The surface covered by the binder joined a helix to a pair of strands and their neighboring loops, mixing exposed hydrophobic side chains with polar and charged ones. It belonged to a cation transporter from a Chloroflexota bacterium, possibly a single domain of that protein.

Target sequence: MSSTKSNAVPITFKVMGMSCIDCTPLITDYLSAQPGVLEAAADYEGGKVKVTYQPERTSPEDLARAIIASGTSTDWKHEFNPILEPAS

Starting nanobody, numbered sequentially: QVQLQESGGGSVQPGGSLTLSCAASGYTDNIFATGWFRQAPGKENEGVAAIQTEYGNPTYADSVKGRFTISRDNAKDTVYLRMNSLKPEDTAIYYCASLVLYRETGDAESYWGQGTQVTVSS

The predicted pose of the binder on its target:
């Protein structure tokens, strides 16, 4: 059976430095390759990155560090600084 | 528990300068990054500048590059935003926010100040 998202937790980061549309696939592709990440999506206009993750495989700390690392994952150098958006 | 207190806001003429301070208190050892955000009337909250505690590599919005400088005094748990060459479009409420990472649990939390008004008028 195709139950694919048990124990998934959403989190949203406000990301400084995500000032171009081409930055969004850089971040989301890098995050999607990380352990425990089920989905990653960027809201370019809001400057936000939304991640759905498995808490037994990764953590908000690991995700924040991964966002930073995505900025140096290619020859392009982007300085991203994530701030966790407050829970609503 | 982290509390953030902004200060340094005020009114200046175009071309003027202000320095904002964001003082952190409470459980400050796990602050990973601190940023400044601003909200002008009728606009969405926009990021202005951010700096990481360990690396000190600042990030700036394109609209403030070359005019604003963010820095951190780790001994005082205080982050500064030095704003030069101010323009009327810089008028906004400025907020600081800190990302706190908890290595023991893997949790992350953000803490936000209450804001300080900056007004640039001719």
């Amino acid at each position: 059976m195709s139950s694919t998202k048990s124990n998934a937790v959403p989190i949203t980061f406000k990301v400084m430095g995500m000032s171009c549309i081409d930055c969004t696939p850089l971040i989301t592709d890098y995050l999607s390759a990380q352990p425990g990440v089920l989905e990653a999506a960027a809201d370019y206009e809001g400057g936000k990155v939304k991640v759905t993750y498995q808490p037994e495989r990764t953590s908000p700390e690991d995700l924040a560090r991964a966002i930073i690392a995505s900025g140096t994952s290619t020859d392009w150098k982007h300085e991203f600084n994530p701030i966790l958006e407050p829970a609503s | 528990q982290v509390q953030l207190q902004e200060s340094g806001g005020g009114s200046v003429q175009p071309g003027g300068s202000l320095t904002l301070s964001c003082a952190a208190s409470g459980y400050t050892d796990n602050i990973f990054a601190t940023g400044w955000f601003r909200q002008a009337p009728g606009k969405e909250n926009e990021g202005v500048a951010a700096i990481q505690t360990e690396y000190g590599n600042p990030t700036y919005a394109d609209s403030v590059k070359g005019r604003f400088t963010i820095s951190r005094d780790n001994a005082k748990d205080t982050v500064y935003l030095r704003m030069n060459s101010l323009k009327p479009e810089d008028t906004a409420i400025y907020y600081c926010a800190s990302l706190v990472l908890y290595r023991e649990t893997g949790d992350a939390e953000s803490y936000w100040g209450q804001g300080t008004q900056v007004t640039v008028s001719s």

At the outset, the binder's CDR1 lay against target Arg65 and Ile68, CDR2 against Met16, Glu79 and Asn81, and CDR3 against the helix near Glu61 and the stretch from Pro82 to Leu84. All structures and outcomes were computed with a predictive model, not measured. Each step altered the template, the best design up to that point.

## Step 1: CDR3

The Leu101Tyr + Tyr102Met variant was predicted to bind worse. Leu101 had rested on target Glu61 and Ala64, while Tyr102 only grazed Glu61. No reliable pose emerged; a tyrosine ring may have fitted poorly against the helix.

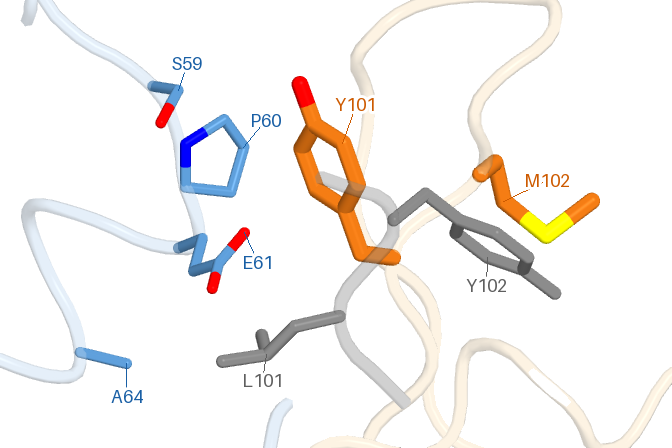
Leu101Tyr + Tyr102Met near target Glu61 and Ala64, with old side chains gray, new ones orange and target residues blue. Only one of the repeated predictions is pictured each time, with dashes for its possible hydrogen bonds; only those that persist from model to model count as bonds in the text.

## Step 2: CDR2

The computed verdict on Ala50Ser + Gln52Arg was greatly improved binding. Ser50 stayed against target Met16 and offered its hydroxyl to Asn81. Arg52 kept glutamine's hydrogen bond to Asn81, adding a salt bridge to Glu79 and a hydrogen bond to the Phe80 backbone. The pair plausibly satisfied this polar patch more fully, and the variant became the template.

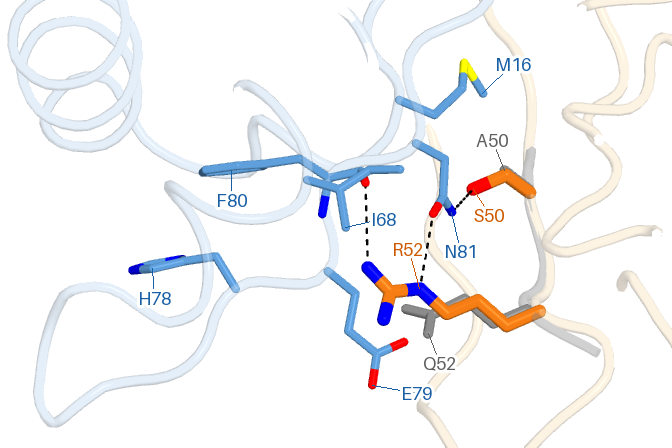
Ala50Ser + Gln52Arg near target Met16, Glu79, Phe80 and Asn81, with the old binder laid onto the new pose.

## Step 3: CDR2

Modelled engagement of the target by the Arg52His + Gly56Ile variant waned. His52 touched target Ile68 and still bonded to Asn81, but the shorter side chain lost the links to Glu79 and Phe80. Ile56 found no steady partner to compensate.

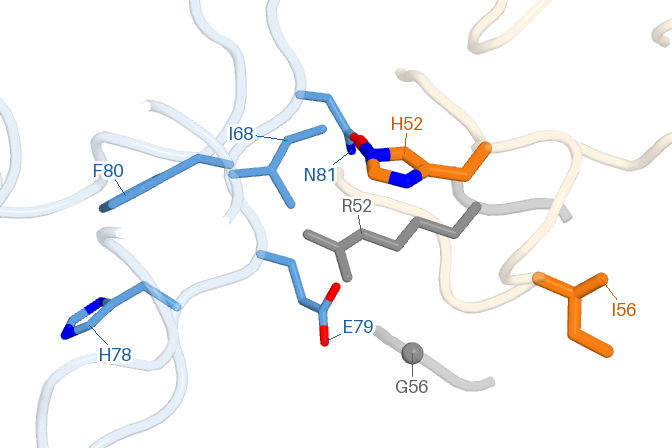
Arg52His + Gly56Ile near target Ile68, Glu79, Phe80 and Asn81.

## Step 4: CDR1 and CDR2

The Phe32His + Asn57Leu variant's engagement likely remained steady in the model, and the template was kept. Histidine lay on target Ile68 as phenylalanine had. Position 57 bonded to Glu79 through its own backbone, an interaction that survived the change of side chain.

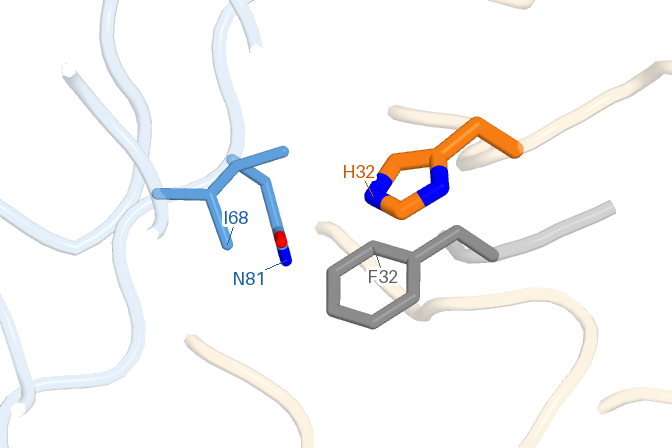
Phe32His beside target Ile68 and Asn81.

## Step 5: CDR2 and CDR3

The Thr59Leu + Ala97Tyr + Ala108Met variant was predicted to bind far worse. Leu59 spread from target Gly17 onto Met16, Glu79 and Asn81; Tyr97 pressed on Ile83, which alanine had only brushed; and Met108 reached Ala64, Arg65 and Ile68 in place of Glu61. However, binder Phe37 and Ser50 lost Met16, suggesting that the added bulk displaced existing packing.

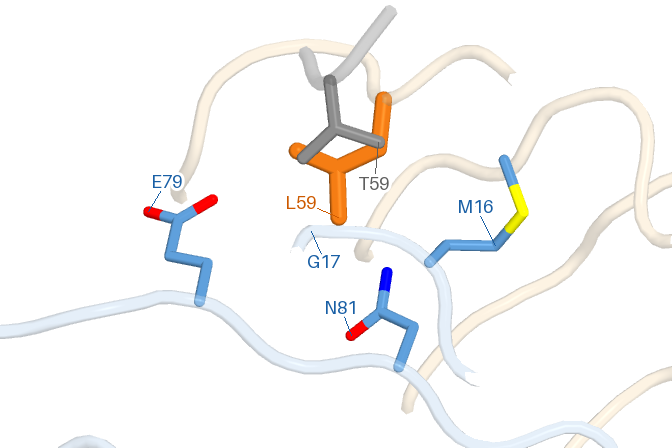
Thr59Leu among target Met16, Gly17, Glu79 and Asn81.

## Step 6: CDR3

The computed verdict on Leu99Lys + Gly106Ser + Ser110Tyr was sharply reduced binding, with no dependable pose. Leu99 had lain on target Pro82, the Gly106 backbone had bonded to Arg65, and Ser110 to the Leu84 backbone. A charge in a greasy site, or a ring replacing a small hydrogen-bonding group, could have been responsible.

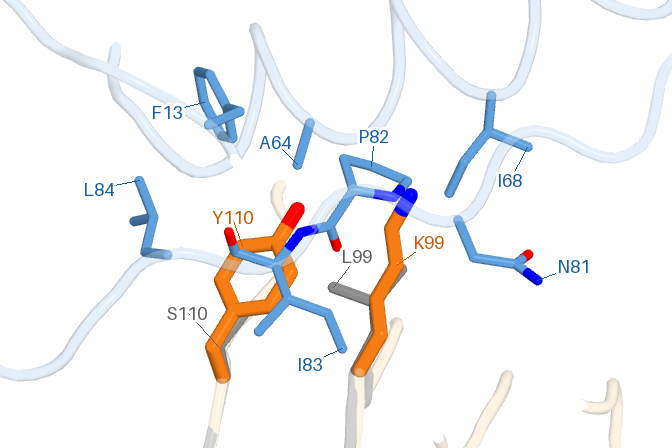
Leu99Lys + Ser110Tyr near target Pro82, Ile83 and Leu84, with the variant laid onto the earlier pose.

## Step 7: CDR1 and CDR3

Predicted engagement by the Gly35Trp + Ala97Phe + Ala108Met variant fell steeply, and no convincing complex formed. Gly35 had made no steady contact, Ala97 had skimmed target Ile83, and Ala108 had rested on Glu61. Every substitution added volume, possibly crowding the interface or the nanobody itself.

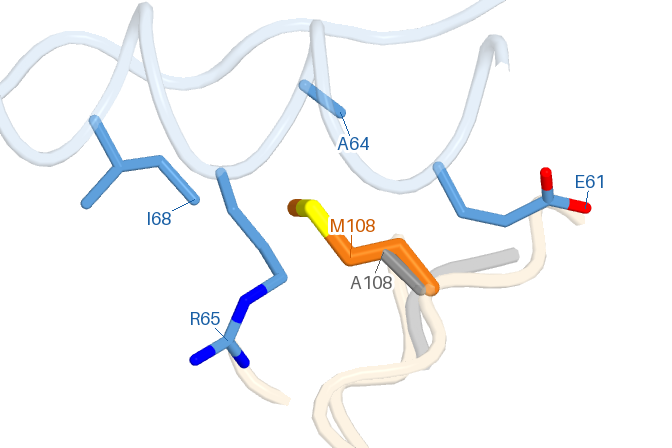
Ala108Met near target Glu61, Ala64, Arg65 and Ile68, with the variant laid onto the earlier pose.

## Step 8: CDR2 and CDR3

The Ser50Tyr + Ala108Ile variant's engagement likely faded greatly in the model. Tyr50 remained on target Met16 but traded serine's hydrogen bond to Asn81 for one to the Pro82 backbone. Ile108 extended beyond Glu61 to Phe13, Pro60 and Leu84. Binder Ala33 meanwhile lost Asn81 and Leu99 lost Pro82, so the larger residues seem to have disturbed the fit.

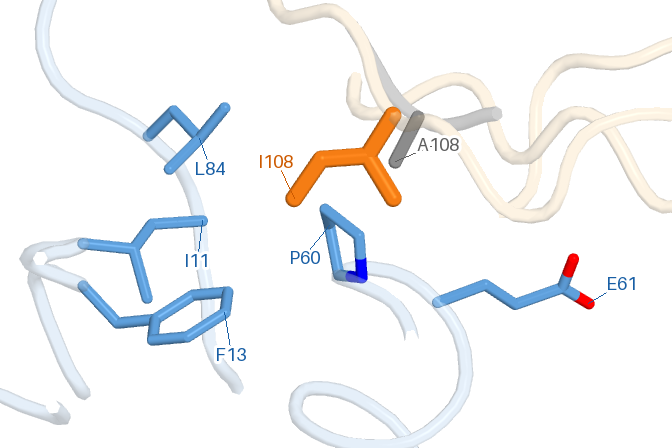
Ala108Ile among target Phe13, Pro60, Glu61 and Leu84, with the old binder laid onto the new pose.

## Step 9: CDR1 and CDR2

The Phe32Glu + Ser50Ala variant was predicted to bind worse. Glu32 kept target Ile68 and gained a salt bridge to Arg65. Ala50, lacking a hydroxyl, could only pack against Met16 and Asn81, and binder Arg52 lost its hydrogen bonds to Phe80 and Asn81. The weakened network may have outweighed the new ion pair.

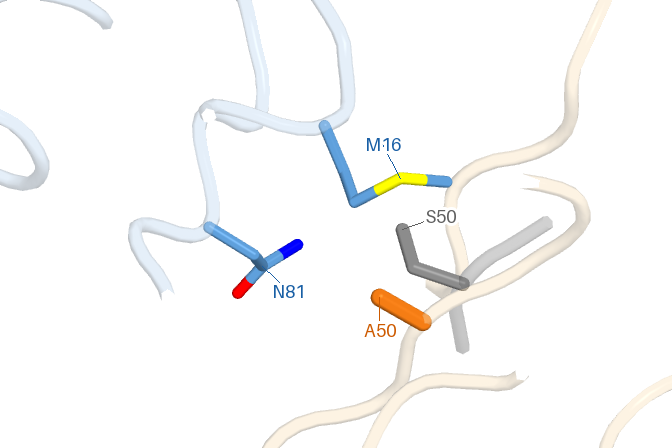
Ser50Ala beside target Met16 and Asn81.

## Step 10: CDR2 and CDR3

The computed verdict on Ser50Tyr + Ala97Trp was much reduced binding. No trustworthy pose was found. Large rings had replaced small residues facing target Met16, Asn81 and Ile83, where space was probably limited.

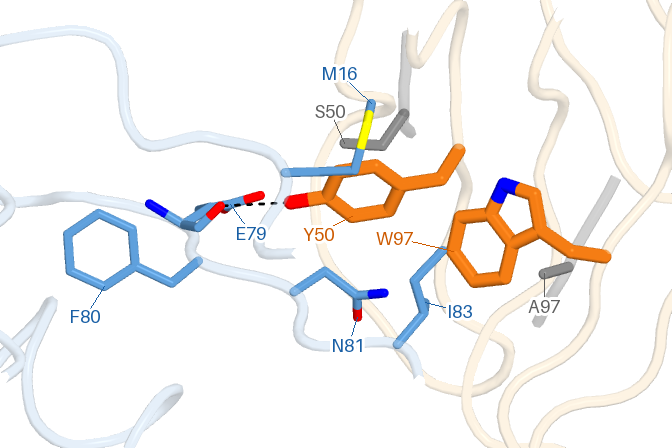
Ser50Tyr + Ala97Trp near target Met16, Asn81 and Ile83.

## Step 11: CDR2

Modelled engagement by the Arg52Tyr + Asn57Lys + Thr59His variant dropped sharply, leaving the pose uncertain. The original residues had contacted target Glu79 to Asn81, along with Gly17. Tyrosine could not reproduce arginine's salt bridge, though the simultaneous substitutions obscured the cause.

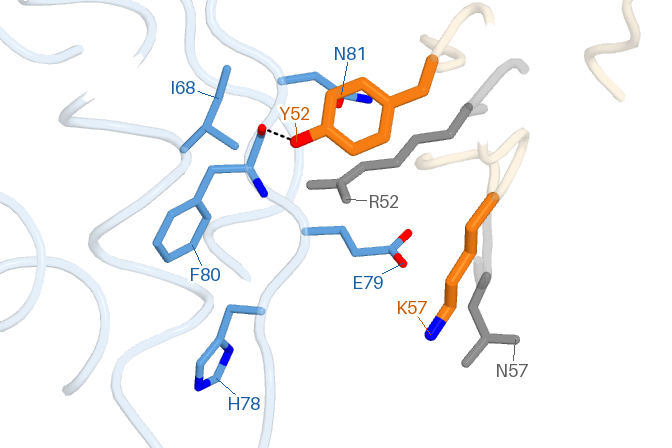
Arg52Tyr + Asn57Lys near target Glu79, Phe80 and Asn81.

## Step 12: CDR1 and CDR2

The Phe32Pro + Arg52Gln variant's engagement likely held steady in the model, so the template stayed. Pro32 still touched target Ile68. Gln52 gave up the salt bridge and the Phe80 bond but hydrogen-bonded to Glu79 and Asn81. With Ser50 present, a neutral donor apparently could stand in for arginine.

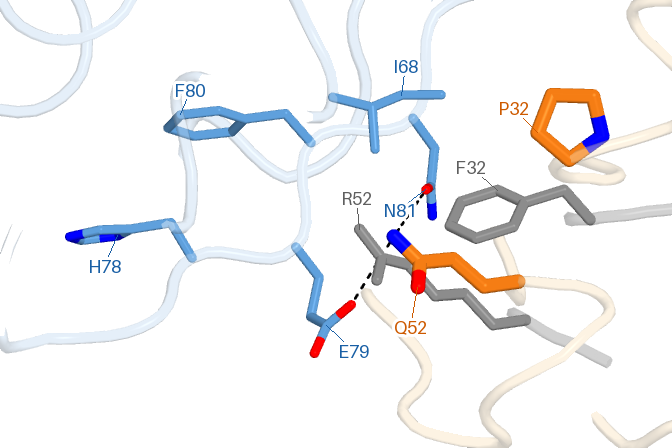
Phe32Pro + Arg52Gln near target Ile68, Glu79 and Asn81.

## Step 13: CDR2 and CDR3

The Ser50Asn + Leu99Lys variant was predicted to bind far worse and had no reliable pose. Asparagine may have been too large for serine's place by target Met16 and Asn81, while lysine again brought charge to leucine's nonpolar contact with Pro82.

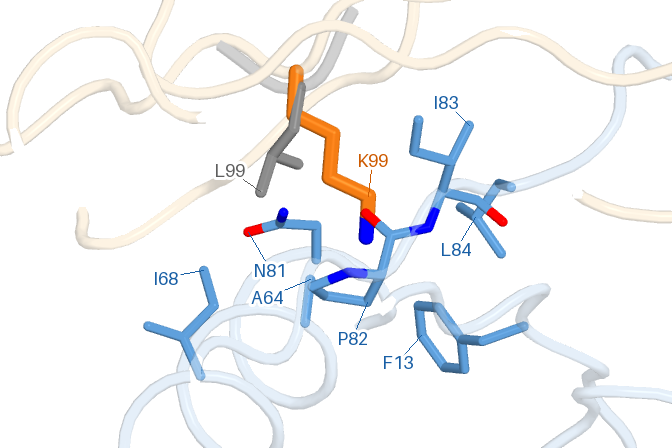
Leu99Lys near target Pro82, Ile83 and Leu84, with the variant laid onto the earlier pose.

## Step 14: CDR1 and CDR3

The computed verdict on Phe32Tyr + Gly106Lys was improved binding. Tyr32 preserved the packing on target Ile68. Where glycine's backbone had bonded to Arg65, that of Lys106 bonded to Ser59 and the Glu61 backbone, and its amine formed a salt bridge with Asp62. A positive residue plausibly suited this acidic end of the helix. Both substitutions entered the template.

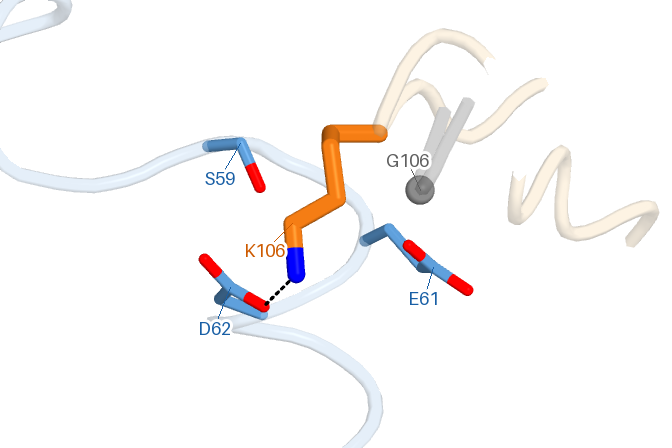
Gly106Lys beside target Ser59, Glu61 and Asp62, with the old binder laid onto the new pose.

## Step 15: CDR1 and CDR3

Predicted engagement by the Ala33Tyr + Val100Asp + Asp107Lys variant intensified. Ala33 had touched only target Asn81; Tyr33 lay along Asn81, Pro82 and Ile83 and hydrogen-bonded to the backbones of Asn81 and Pro82. Position 100 still had no steady contact, and 107 remained marginal beside Glu61. Tyrosine offered the clearest explanation, although it was not tested alone. All three were carried forward.

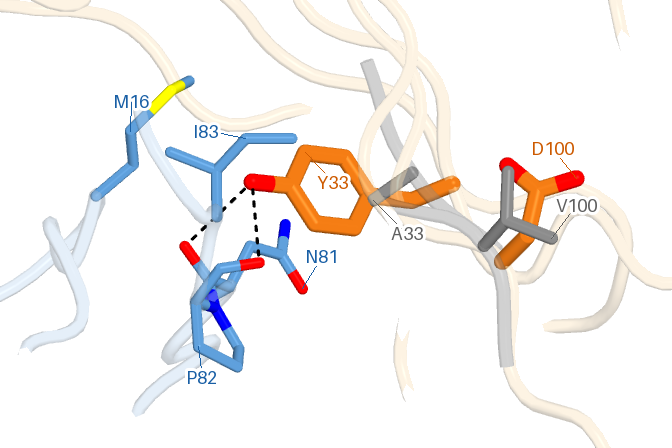
Ala33Tyr + Val100Asp, shown with target Met16, Asn81, Pro82 and Ile83.

## Step 16: CDR2 and CDR3

The Ser50Ile + Leu101Val variant's engagement likely faded severely in the model, which gave no dependable pose. Isoleucine removed the hydroxyl that had bonded to target Asn81, and valine may have been too short to match leucine's packing on Glu61 and Arg65.

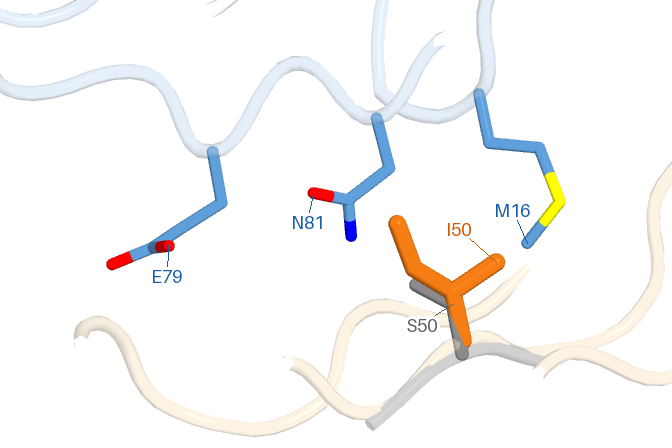
Ser50Ile near target Met16, Glu79 and Asn81, with the variant laid onto the earlier pose.

## Step 17: CDR1, CDR2 and CDR3

The Tyr33Phe + Asn57Asp + Ala97Leu variant was predicted to bind far worse, without a convincing pose. Phe33 lacked the hydroxyl for bonding to the target backbone, Asp57 put negative charge near target Glu79, and Leu97 enlarged a residue already against Ile83. Any of these could have contributed.

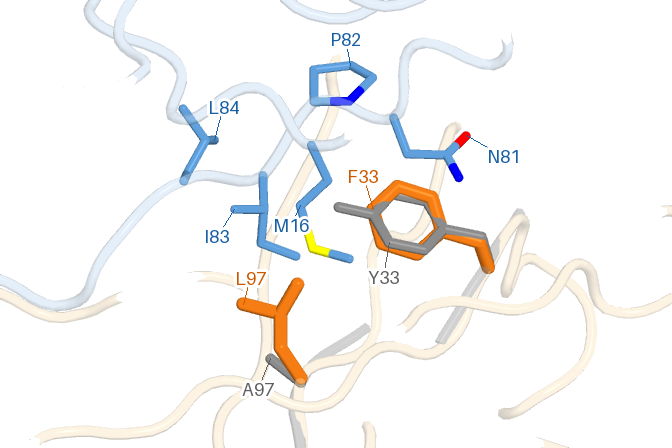
Tyr33Phe + Ala97Leu near target Asn81, Pro82 and Ile83, with the variant laid onto the earlier pose.

## What the target wanted

The best design came from step 15. It carried Phe32Tyr + Ala33Tyr + Ala50Ser + Gln52Arg + Val100Asp + Gly106Lys + Asp107Lys and was predicted to bind far better than the start, with a confidently modelled interface.

Final sequence: QVQLQESGGGSVQPGGSLTLSCAASGYTDNIYYTGWFRQAPGKENEGVASIRTEYGNPTYADSVKGRFTISRDNAKDTVYLRMNSLKPEDTAIYYCASLDLYRETKKAESYWGQGTQVTVSS

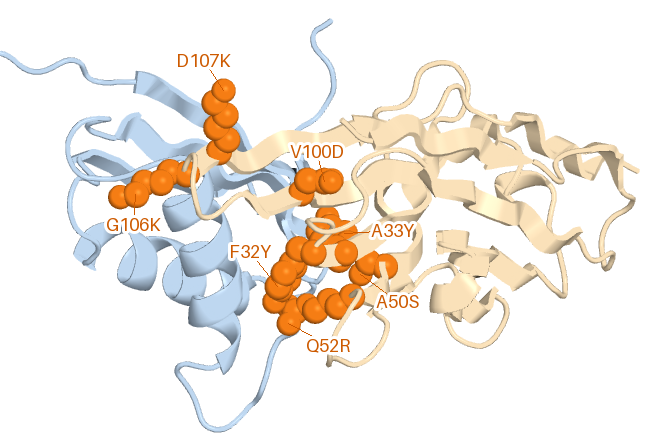
The final complex, with the target pale blue, the binder pale orange and side chains that differ from the start as orange spheres.

The predictions favored hydrogen-bonding partners around target Glu79 to Pro82: a small serine at binder position 50, arginine or perhaps glutamine at 52, and tyrosine at 33. Binder Phe37, Leu99, Ser110 and Trp112 covered the largely nonpolar surface of target Met16 and Pro82 to Pro86. Along the target helix, the favored design kept Leu101 and placed Lys106 at the acidic end, although the Asp62 salt bridge was absent from the final model. Binder position 32 reached target Ile68 with varied side chains.

The predictions disfavored variants with larger residues at binder positions 50, 97 or 108, lysine at 99, or histidine or tyrosine at 52. These substitutions always came with others, so individual blame remained uncertain. Overall, well-placed polar groups fared better than bulk that added contacts at the expense of existing ones.